Target, single-stranded DNA-binding protein from Lewinellaceae: MNQLTLIGQVRKPMTYHCTEGGRDMLRFAVATGGTETASNSKAGTTYYPALTEHHCIAWGPAALDLHAHLGKGDRLMINGELHYRTHRNRKGDLQRFAEIYVRGYTYL

Starting nanobody, numbered sequentially along the chain: QVQLQESGGGLVQPGGSLRLSCAASGRTGKILSMSWFRQAPGKEREFVAVAVWVSDSTFYADSVQGRFTVSRDDAKNTVYLQMNSLKPEDTAVYYCAIAVLLGRNSGYRYWGQGTQVTVSA

Here is the predicted structure of the unmutated complex.
Amino acid sequence: MNQLTLIGQVRKPMTYHCTEGGRDMLRFAVATGGTETASNSKAGTTYYPALTEHHCIAWGPAALDLHAHLGKGDRLMINGELHYRTHRNRKGDLQRFAEIYVRGYTYL
Amino acid sequence: QVQLQESGGGLVQPGGSLRLSCAASGRTGKILSMSWFRQAPGKEREFVAVAVWVSDSTFYADSVQGRFTVSRDDAKNTVYLQMNSLKPEDTAVYYCAIAVLLGRNSGYRYWGQGTQVTVSA
């Protein structure tokens, strides 16, 4: 089983693509974290939880619906799958990038 | 609402050429892409080519790469498919499709009625 749930805020930009098979596709980011109150700033030592940005991909009707509905900062719940894409850089090193395949979503 | 009208289909000999046109009319909003699909009898609809408006890029199915060219006329909201070196295997009903944003909360794909292309020896 490969399932995850994210609840977070949408980031810009969102990018429409079309797959090689002619399917609509949307790439966008959802940020999680940063909802905790950082209390150490009052004591002169600053510690902030890092925001985590998640790269999400939606296809077909979901891609068009999300693209039409989502604005910057909108809250979204995503049910998806975690996948990794491999990219070879100019030095020939393999780089792995996490991508979340959207399987369901709810506007919040 | 968006309406699509395909034209340019017909009967052609193997090795021949045809040019298909698809015009979008009505309230198109922001066009994301216009594309060509085809369906032969007894087969599922398959992708042929796409012009992606927002990125100004094109993609082709492997079976038509190098023989077909998709182009566009932004002023007329029209996509074209130039089909060269046609083969009997290209015989199908060719459908135009459009992906649009019509406003907030309204992202859609619309399909044309199709135009017949027949390649026969």
């Amino acid at each position: 089983m490969n399932q995850l749930t994210l609840i977070g805020q949408v980031r810009k930009p969102m990018t429409y693509h079309c797959t090689e098979g002619g399917r609509d596709m949307l790439r966008f980011a959802v940020a999680t974290g940063g909802t905790e109150t950082a209390s150490n700033s009052k004591a002169g030592t600053t510690y902030y939880p890092a925001l985590t940005e998640h790269h999400c991909i939606a296809w077909g009707p979901a891609a068009l619906d999300l693209h039409a509905h989502l604005g910057k900062g909108d809250r979204l719940m995503i049910n998806g799958e975690l996948h990794y894409r491999t990219h070879r850089n100019r030095k020939g090193d393999l780089q792995r990038f996490a991508e979340i395949y959207v399987r369901g979503y709810t506007y919040l | 609402q968006v309406q699509l009208q395909e034209s340019g289909g017909g009967l052609v000999q193997p090795g021949g050429s045809l040019r298909l046109s698809c015009a979008a009319s009505g309230r198109t909003g922001k066009i994301l892409s216009m594309s060509w699909f085809r369906q032969a009898p007894g087969k599922e609809r398959e992708f042929v080519a796409v012009a992606v408006w927002v990125s100004d890029s094109t993609f082709y199915a492997d079976s038509v790469q190098g023989r077909f060219t998709v182009s566009r006329d932004d002023a007329k909201n029209t996509v074209y498919l130039q089909m060269n070196s046609l083969k009997p295997e290209d015989t199908a009903v060719y459908y135009c499709a459009i992906a649009v944003l019509l406003g907030r909360n309204s992202g859609y794909r619309y399909w044309g009625q199709g135009t017949q292309v027949t390649v026969s020896a």

All structures and binding outcomes here were computed, and none was measured.

## Variant 1: S33R/G107R

In the starting design, our first baseline, Ser33 in CDR1 hydrogen-bonded to the target's Tyr16 and packed against it. Gly107 in CDR3 grazed the target's Leu64 and Ala68. The S33R/G107R variant was predicted to bind far worse, and no reliable pose emerged. Two very small residues had become long and charged, so crowding was plausible, but their effects could not be separated.

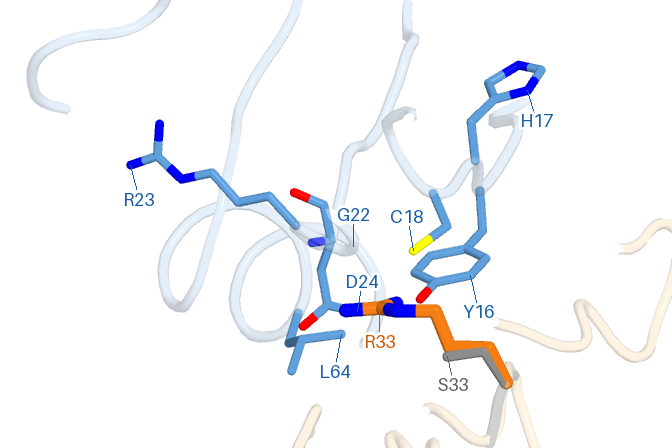
S33R laid onto the baseline pose near the target's Tyr16, Cys18 and Asp24, with the old side chain gray, the new one orange and target residues blue. Each close-up shows one of several predicted models, with close polar atoms joined by dashes; only those that persist from model to model count as bonds in the text.

## Variant 2: S106L

Ser106 in CDR3 made only light contact with the target's Ala68. Relative to the baseline, S106L made the predicted interaction much weaker. The complex could not be modelled with confidence, and so slight an original contact offered little explanation.

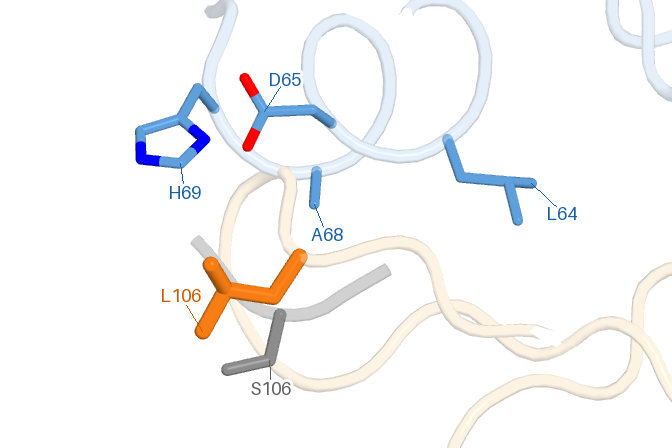
S106L laid onto the baseline pose near the target's Leu64, Asp65, Ala68 and His69.

## Variant 3: V50I/S106Y

Val50 in CDR2 rested against the target's Cys18, while Ser106 brushed the target's Ala68. V50I/S106Y gave a large loss in predicted affinity, with no dependable pose. Both mutations added bulk, and either or both might have disturbed the fit.

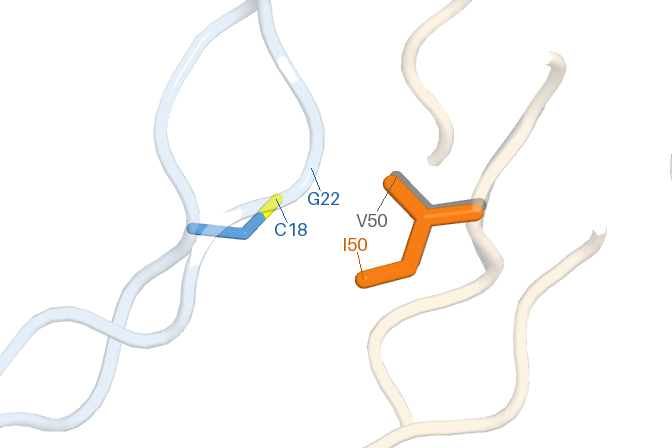
V50I beside the target's Cys18 and Gly22.

## Variant 4: N105G

Asn105 in CDR3 formed a backbone-to-backbone hydrogen bond with the target's Ala68, and it also hydrogen-bonded to and packed against the target's His69. When N105G was introduced, the complex was predicted to be tighter.

Gly105 kept the backbone bond and gave up the His69 contacts. Glycine can adopt backbone angles that are costly for other residues, so the loop may have settled more comfortably against this helix. N105G became the baseline.

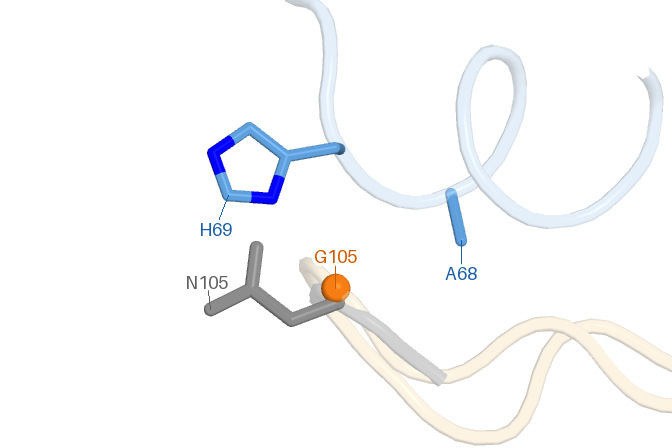
N105G beside the target's Ala68 and His69.

## Variant 5: G107A

In the new baseline, Gly107 lay lightly against the target's Leu64, Asp65 and Ala68. For the binder carrying G107A, association was predicted to be strongly disfavored, and no credible pose was found. The mutation added just a methyl group, suggesting that the loop either passed too close to the helix for a side chain or needed glycine's backbone freedom.

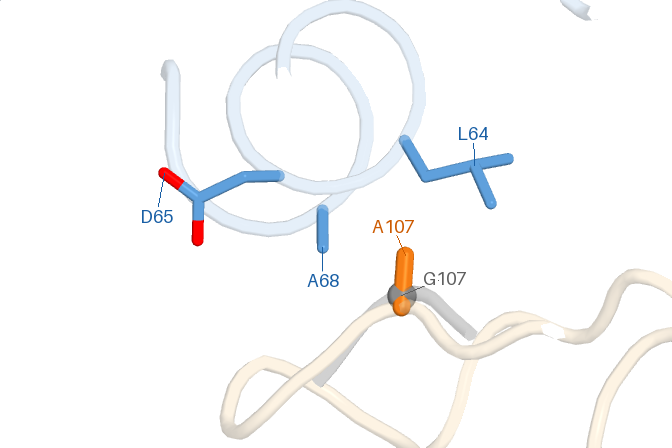
G107A beside the target's Leu64, Asp65 and Ala68.

## Variant 6: L101R

Leu101 in CDR3 packed against the target's His67 and Ala68. The L101R variant was expected to bind far worse than the baseline and could not be placed reliably. That patch probably suited a compact hydrophobic group, whereas arginine was longer and carried a charge that is costly to bury.

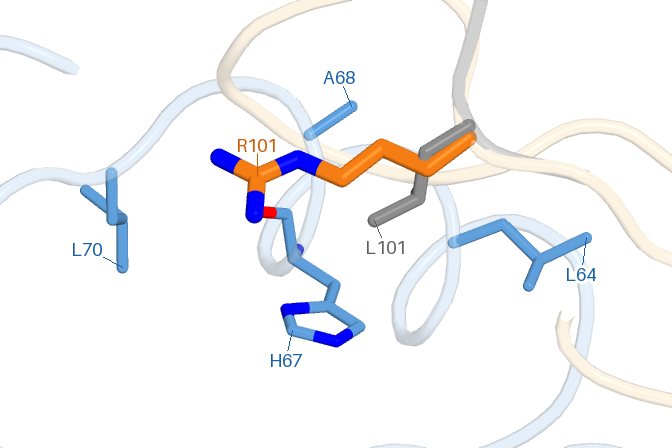
L101R laid onto the baseline pose near the target's Leu64, His67, Ala68 and Leu70.

## Variant 7: R104L

In the baseline, Arg104 in CDR3 formed a salt bridge with the target's Asp74 and a hydrogen bond to the backbone of the target's His69. R104L made the computed interaction much weaker, leaving no trustworthy pose. A leucine side chain can neither pair with a carboxylate nor donate a hydrogen bond, so the loop had probably lost a polar anchor.

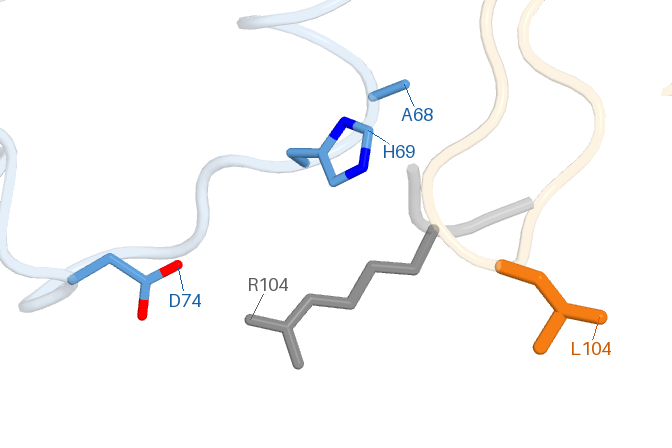
R104L near the target's Ala68, His69 and Asp74.

## Variant 8: A99E

Ala99 in CDR3 packed against the target's Leu64. A99E brought a steep drop in predicted affinity, and the binding geometry became uncertain. Glutamate would have put a larger, negative group near the hydrophobic Leu64 and the target's acidic Asp24, so crowding and repulsion were both plausible causes.

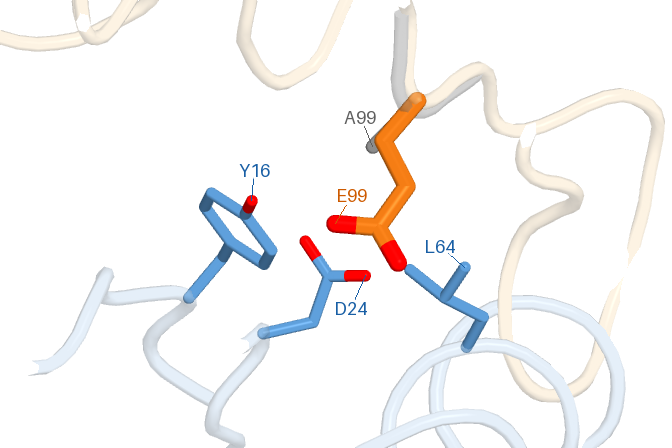
A99E laid onto the baseline pose near the target's Tyr16, Asp24 and Leu64.

## Variant 9: S33T/G107R

Ser33 had a hydrogen bond and packing contact with the target's Tyr16, and Gly107 skimmed the target's Leu64, Asp65 and Ala68. When S33T/G107R was introduced, the complex was predicted to be far weaker, with no reliable pose. Since even alanine had been poorly tolerated at 107, arginine there was the likelier cause, though the effect of Thr33 alone remained unknown.

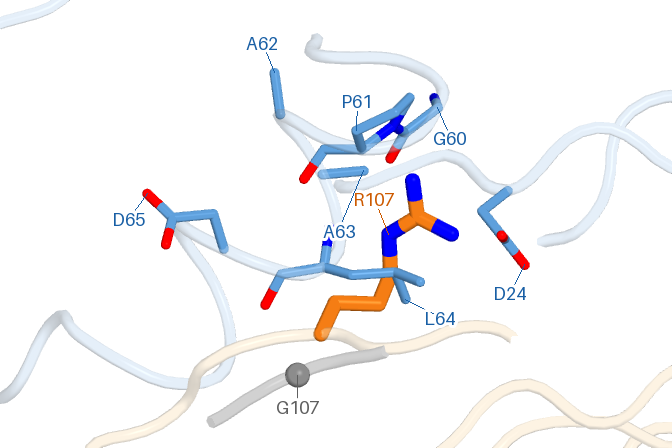
G107R laid onto the baseline pose near the target's Asp24 and the stretch from Gly60 to Asp65.

## Variant 10: Y108W

Tyr108 in CDR3 had only marginal contact with the target's Leu64. For the binder carrying Y108W, predicted association was on par with the baseline. Tryptophan touched Leu64 just as lightly, so the larger ring apparently added little to the interface. Tyr108 was retained.

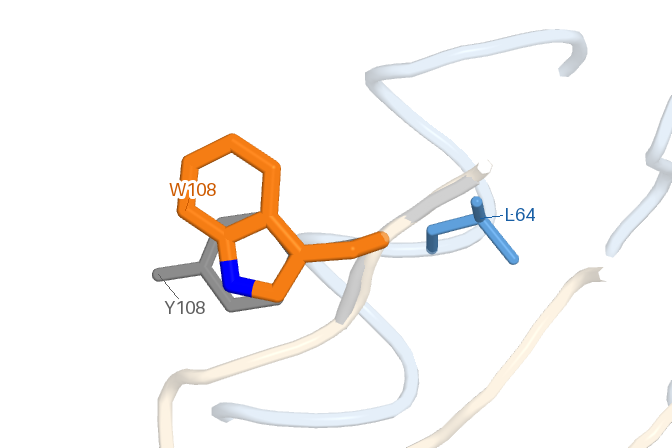
Y108W beside the target's Leu64.

## Variant 11: G105V

Gly105 held the backbone-to-backbone hydrogen bond with the target's Ala68. The G105V variant was predicted to bind worse than the baseline.

The backbone of Val105 bonded to the target's His69 instead, and the binder's neighboring Arg104 lost its salt bridge with the target's Asp74. Valine branches at its beta carbon and restricts the backbone, so it may have reshaped the loop. Glycine had now outperformed both asparagine and valine here, consistent with a need for backbone freedom.

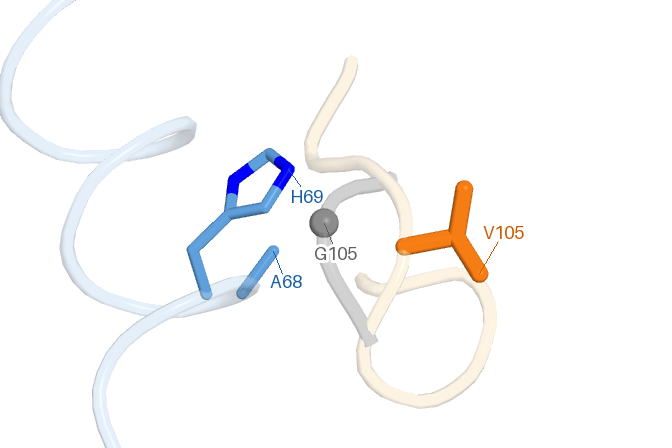
G105V beside the target's Ala68 and His69.

## Variant 12: L101I/S106L

Leu101 sat against the target's His67 and Ala68, and Ser106 just reached Ala68. Relative to the baseline, L101I/S106L made the predicted interaction stronger.

Ile101 packed against the same residues and Leu106 still only grazed Ala68, so the contacts did not explain the gain, and neither mutation could be credited alone. Recall that S106L by itself had fared very poorly in the starting design. Its effect may have depended on having Gly105 or Ile101 nearby. Both mutations joined N105G in the baseline.

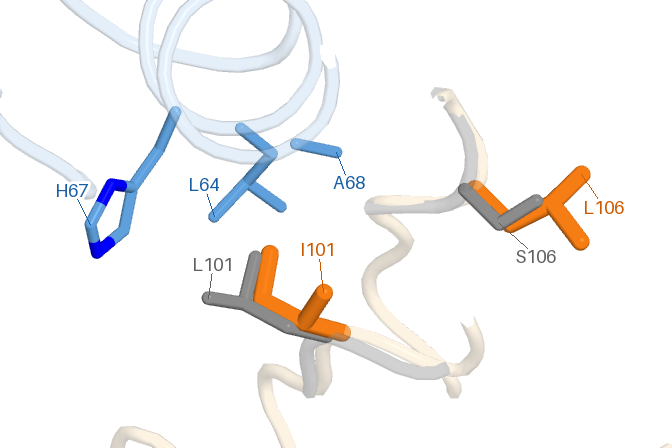
L101I/S106L beside the target's Leu64, His67 and Ala68.

## Variant 13: V50T

Val50 packed against the target's Cys18. V50T led to a loss of predicted affinity.

Thr50 still touched Cys18, but the binder's Ala99 lost its packing against the target's Leu64. Threonine has nearly the shape of valine, with a hydroxyl replacing one methyl. That polar group probably suited the nonpolar contact less well and may have shifted the binder slightly.

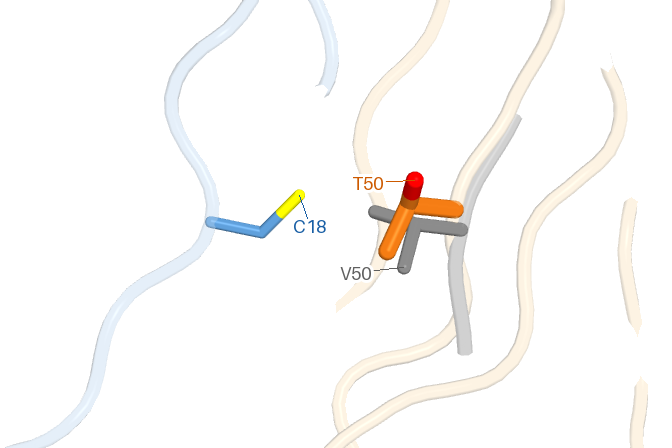
V50T beside the target's Cys18.

## Variant 14: V54I

Val54 in CDR2 leaned on the target's Tyr16. When V54I was introduced, the modelled complex was much weaker. Ile54 still packed against Tyr16, so the contacts gave no clear reason. The extra carbon may have been too much for a snug site, a reminder that a conservative substitution can have a large predicted effect.

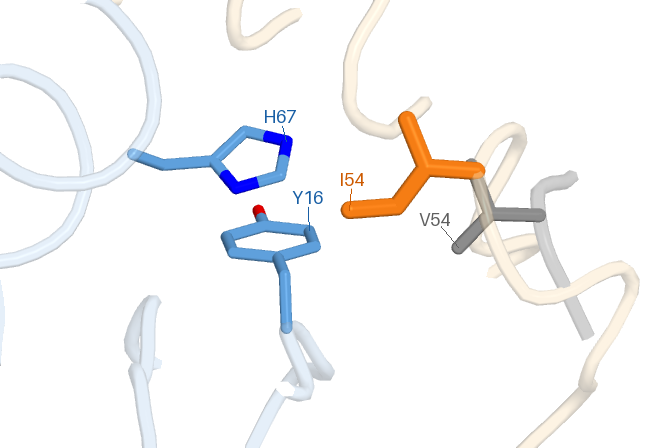
V54I beside the target's Tyr16 and His67.

## Variant 15: A99S

Ala99 lay against the target's Leu64. For the binder carrying A99S, association was predicted to be favored over the baseline.

Ser99 kept that packing and added a hydrogen bond to the target's Asp24. The binder's Arg109 also gained a hydrogen bond to the backbone of the target's Gly22. Serine was probably small enough to fit while offering Asp24 a donor, where glutamate had offered bulk and a like charge. A99S was carried into the baseline.

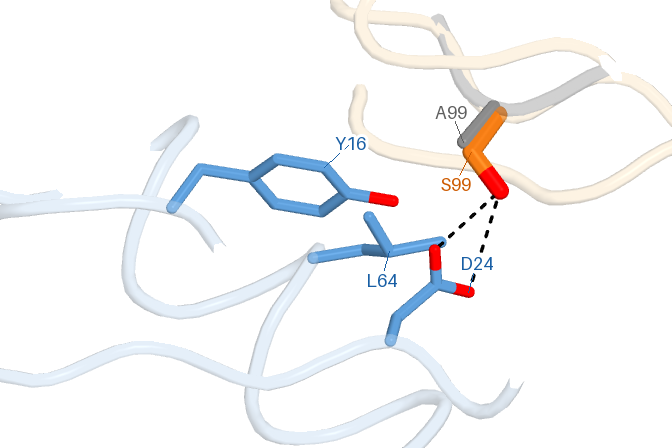
A99S beside the target's Tyr16, Asp24 and Leu64.

## Variant 16: G107S

Gly107 remained in faint contact with the target's Leu64, Asp65 and Ala68. The G107S variant was predicted to bind far worse than the baseline.

Yet Ser107 hydrogen-bonded to the backbone of Leu64 and Asp65 and packed against Leu64. These added contacts did not account for the result. As with alanine, fitting a side chain here may have strained or displaced the loop, at a cost the new bonds could not repay.

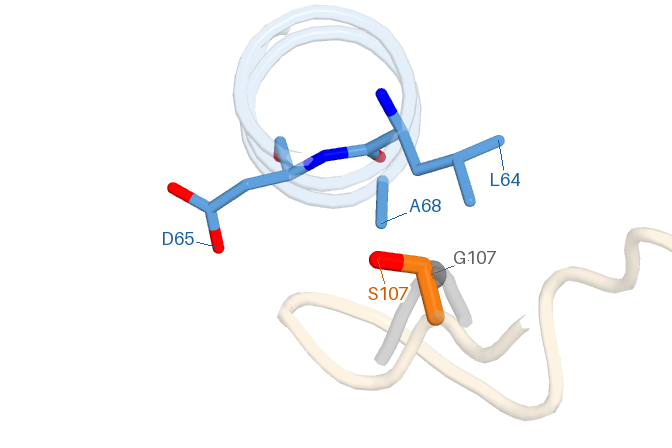
G107S beside the target's Leu64, Asp65 and Ala68.

## Variant 17: S99G/G107A

Ser99 hydrogen-bonded to the target's Asp24 and packed against its Leu64, while Gly107 grazed the target's Leu64, Asp65 and Ala68. Relative to the baseline, S99G/G107A made the predicted interaction much weaker, and no convincing pose was obtained. Glycine at 99 removed the hydroxyl that had bonded to Asp24, but G107A alone had already caused a large predicted loss, so the share due to S99G was unknown.

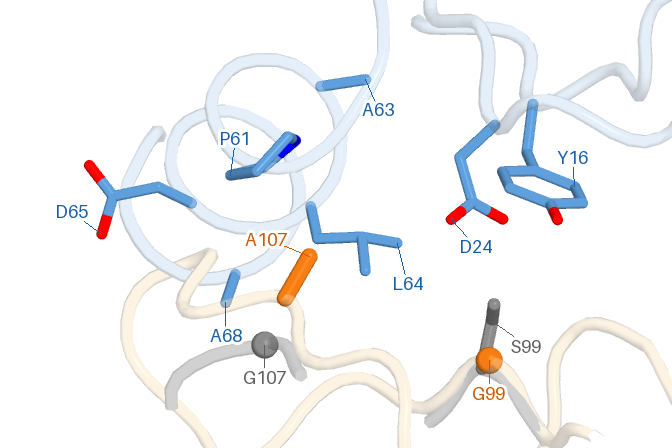
S99G/G107A laid onto the baseline pose near the target's Tyr16, Asp24, Leu64, Asp65 and Ala68.

## The best design and its lessons

The best design was variant 15, which carried A99S/L101I/N105G/S106L, all in CDR3. It had a confidently modelled interface and was predicted to bind far better than the starting nanobody.

Its sequence was: QVQLQESGGGLVQPGGSLRLSCAASGRTGKILSMSWFRQAPGKEREFVAVAVWVSDSTFYADSVQGRFTVSRDDAKNTVYLQMNSLKPEDTAVYYCAISVILGRGLGYRYWGQGTQVTVSA

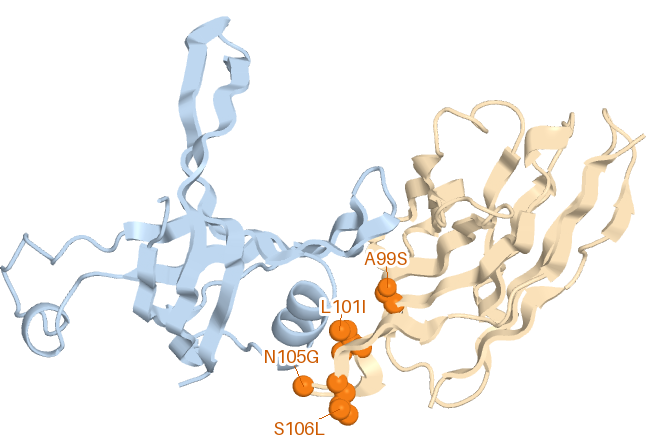
The whole final complex, with the target pale blue, the binder pale orange and side chains that differ from the start as orange spheres.

On the target strand bearing Tyr16 and Cys18, the predictions favored keeping the binder's Leu32, Ser33, Val50, Val52 and Val54, a largely nonpolar surface with a serine hydrogen bond to Tyr16. Framework residues Phe37 and Phe47 covered the target's adjoining Glu20 to Gly22. Of these binder positions, only 50 and 54 were tested singly, and both preferred valine to the alternative tried.

Along the target helix from Leu64 to His69, the predictions favored an aliphatic side chain at binder position 101 and glycine at 105 and 107. Leu106 was favorable in combination with Ile101 and Gly105, while position 108 accepted either tyrosine or tryptophan. The target's acidic residues were best met by hydrogen-bond donors and positive charge: Ser99 and Arg109 at Asp24, and Arg104 at Asp74.

The predictions argued against glutamate at binder position 99, arginine at 101, loss of the arginine at 104, added polarity at 50, added bulk at 54 and every side chain tried at 107. Overall, they favored a closely fitted CDR3 that kept its glycines at 105 and 107 and gave both target aspartates, Asp24 and Asp74, a polar partner.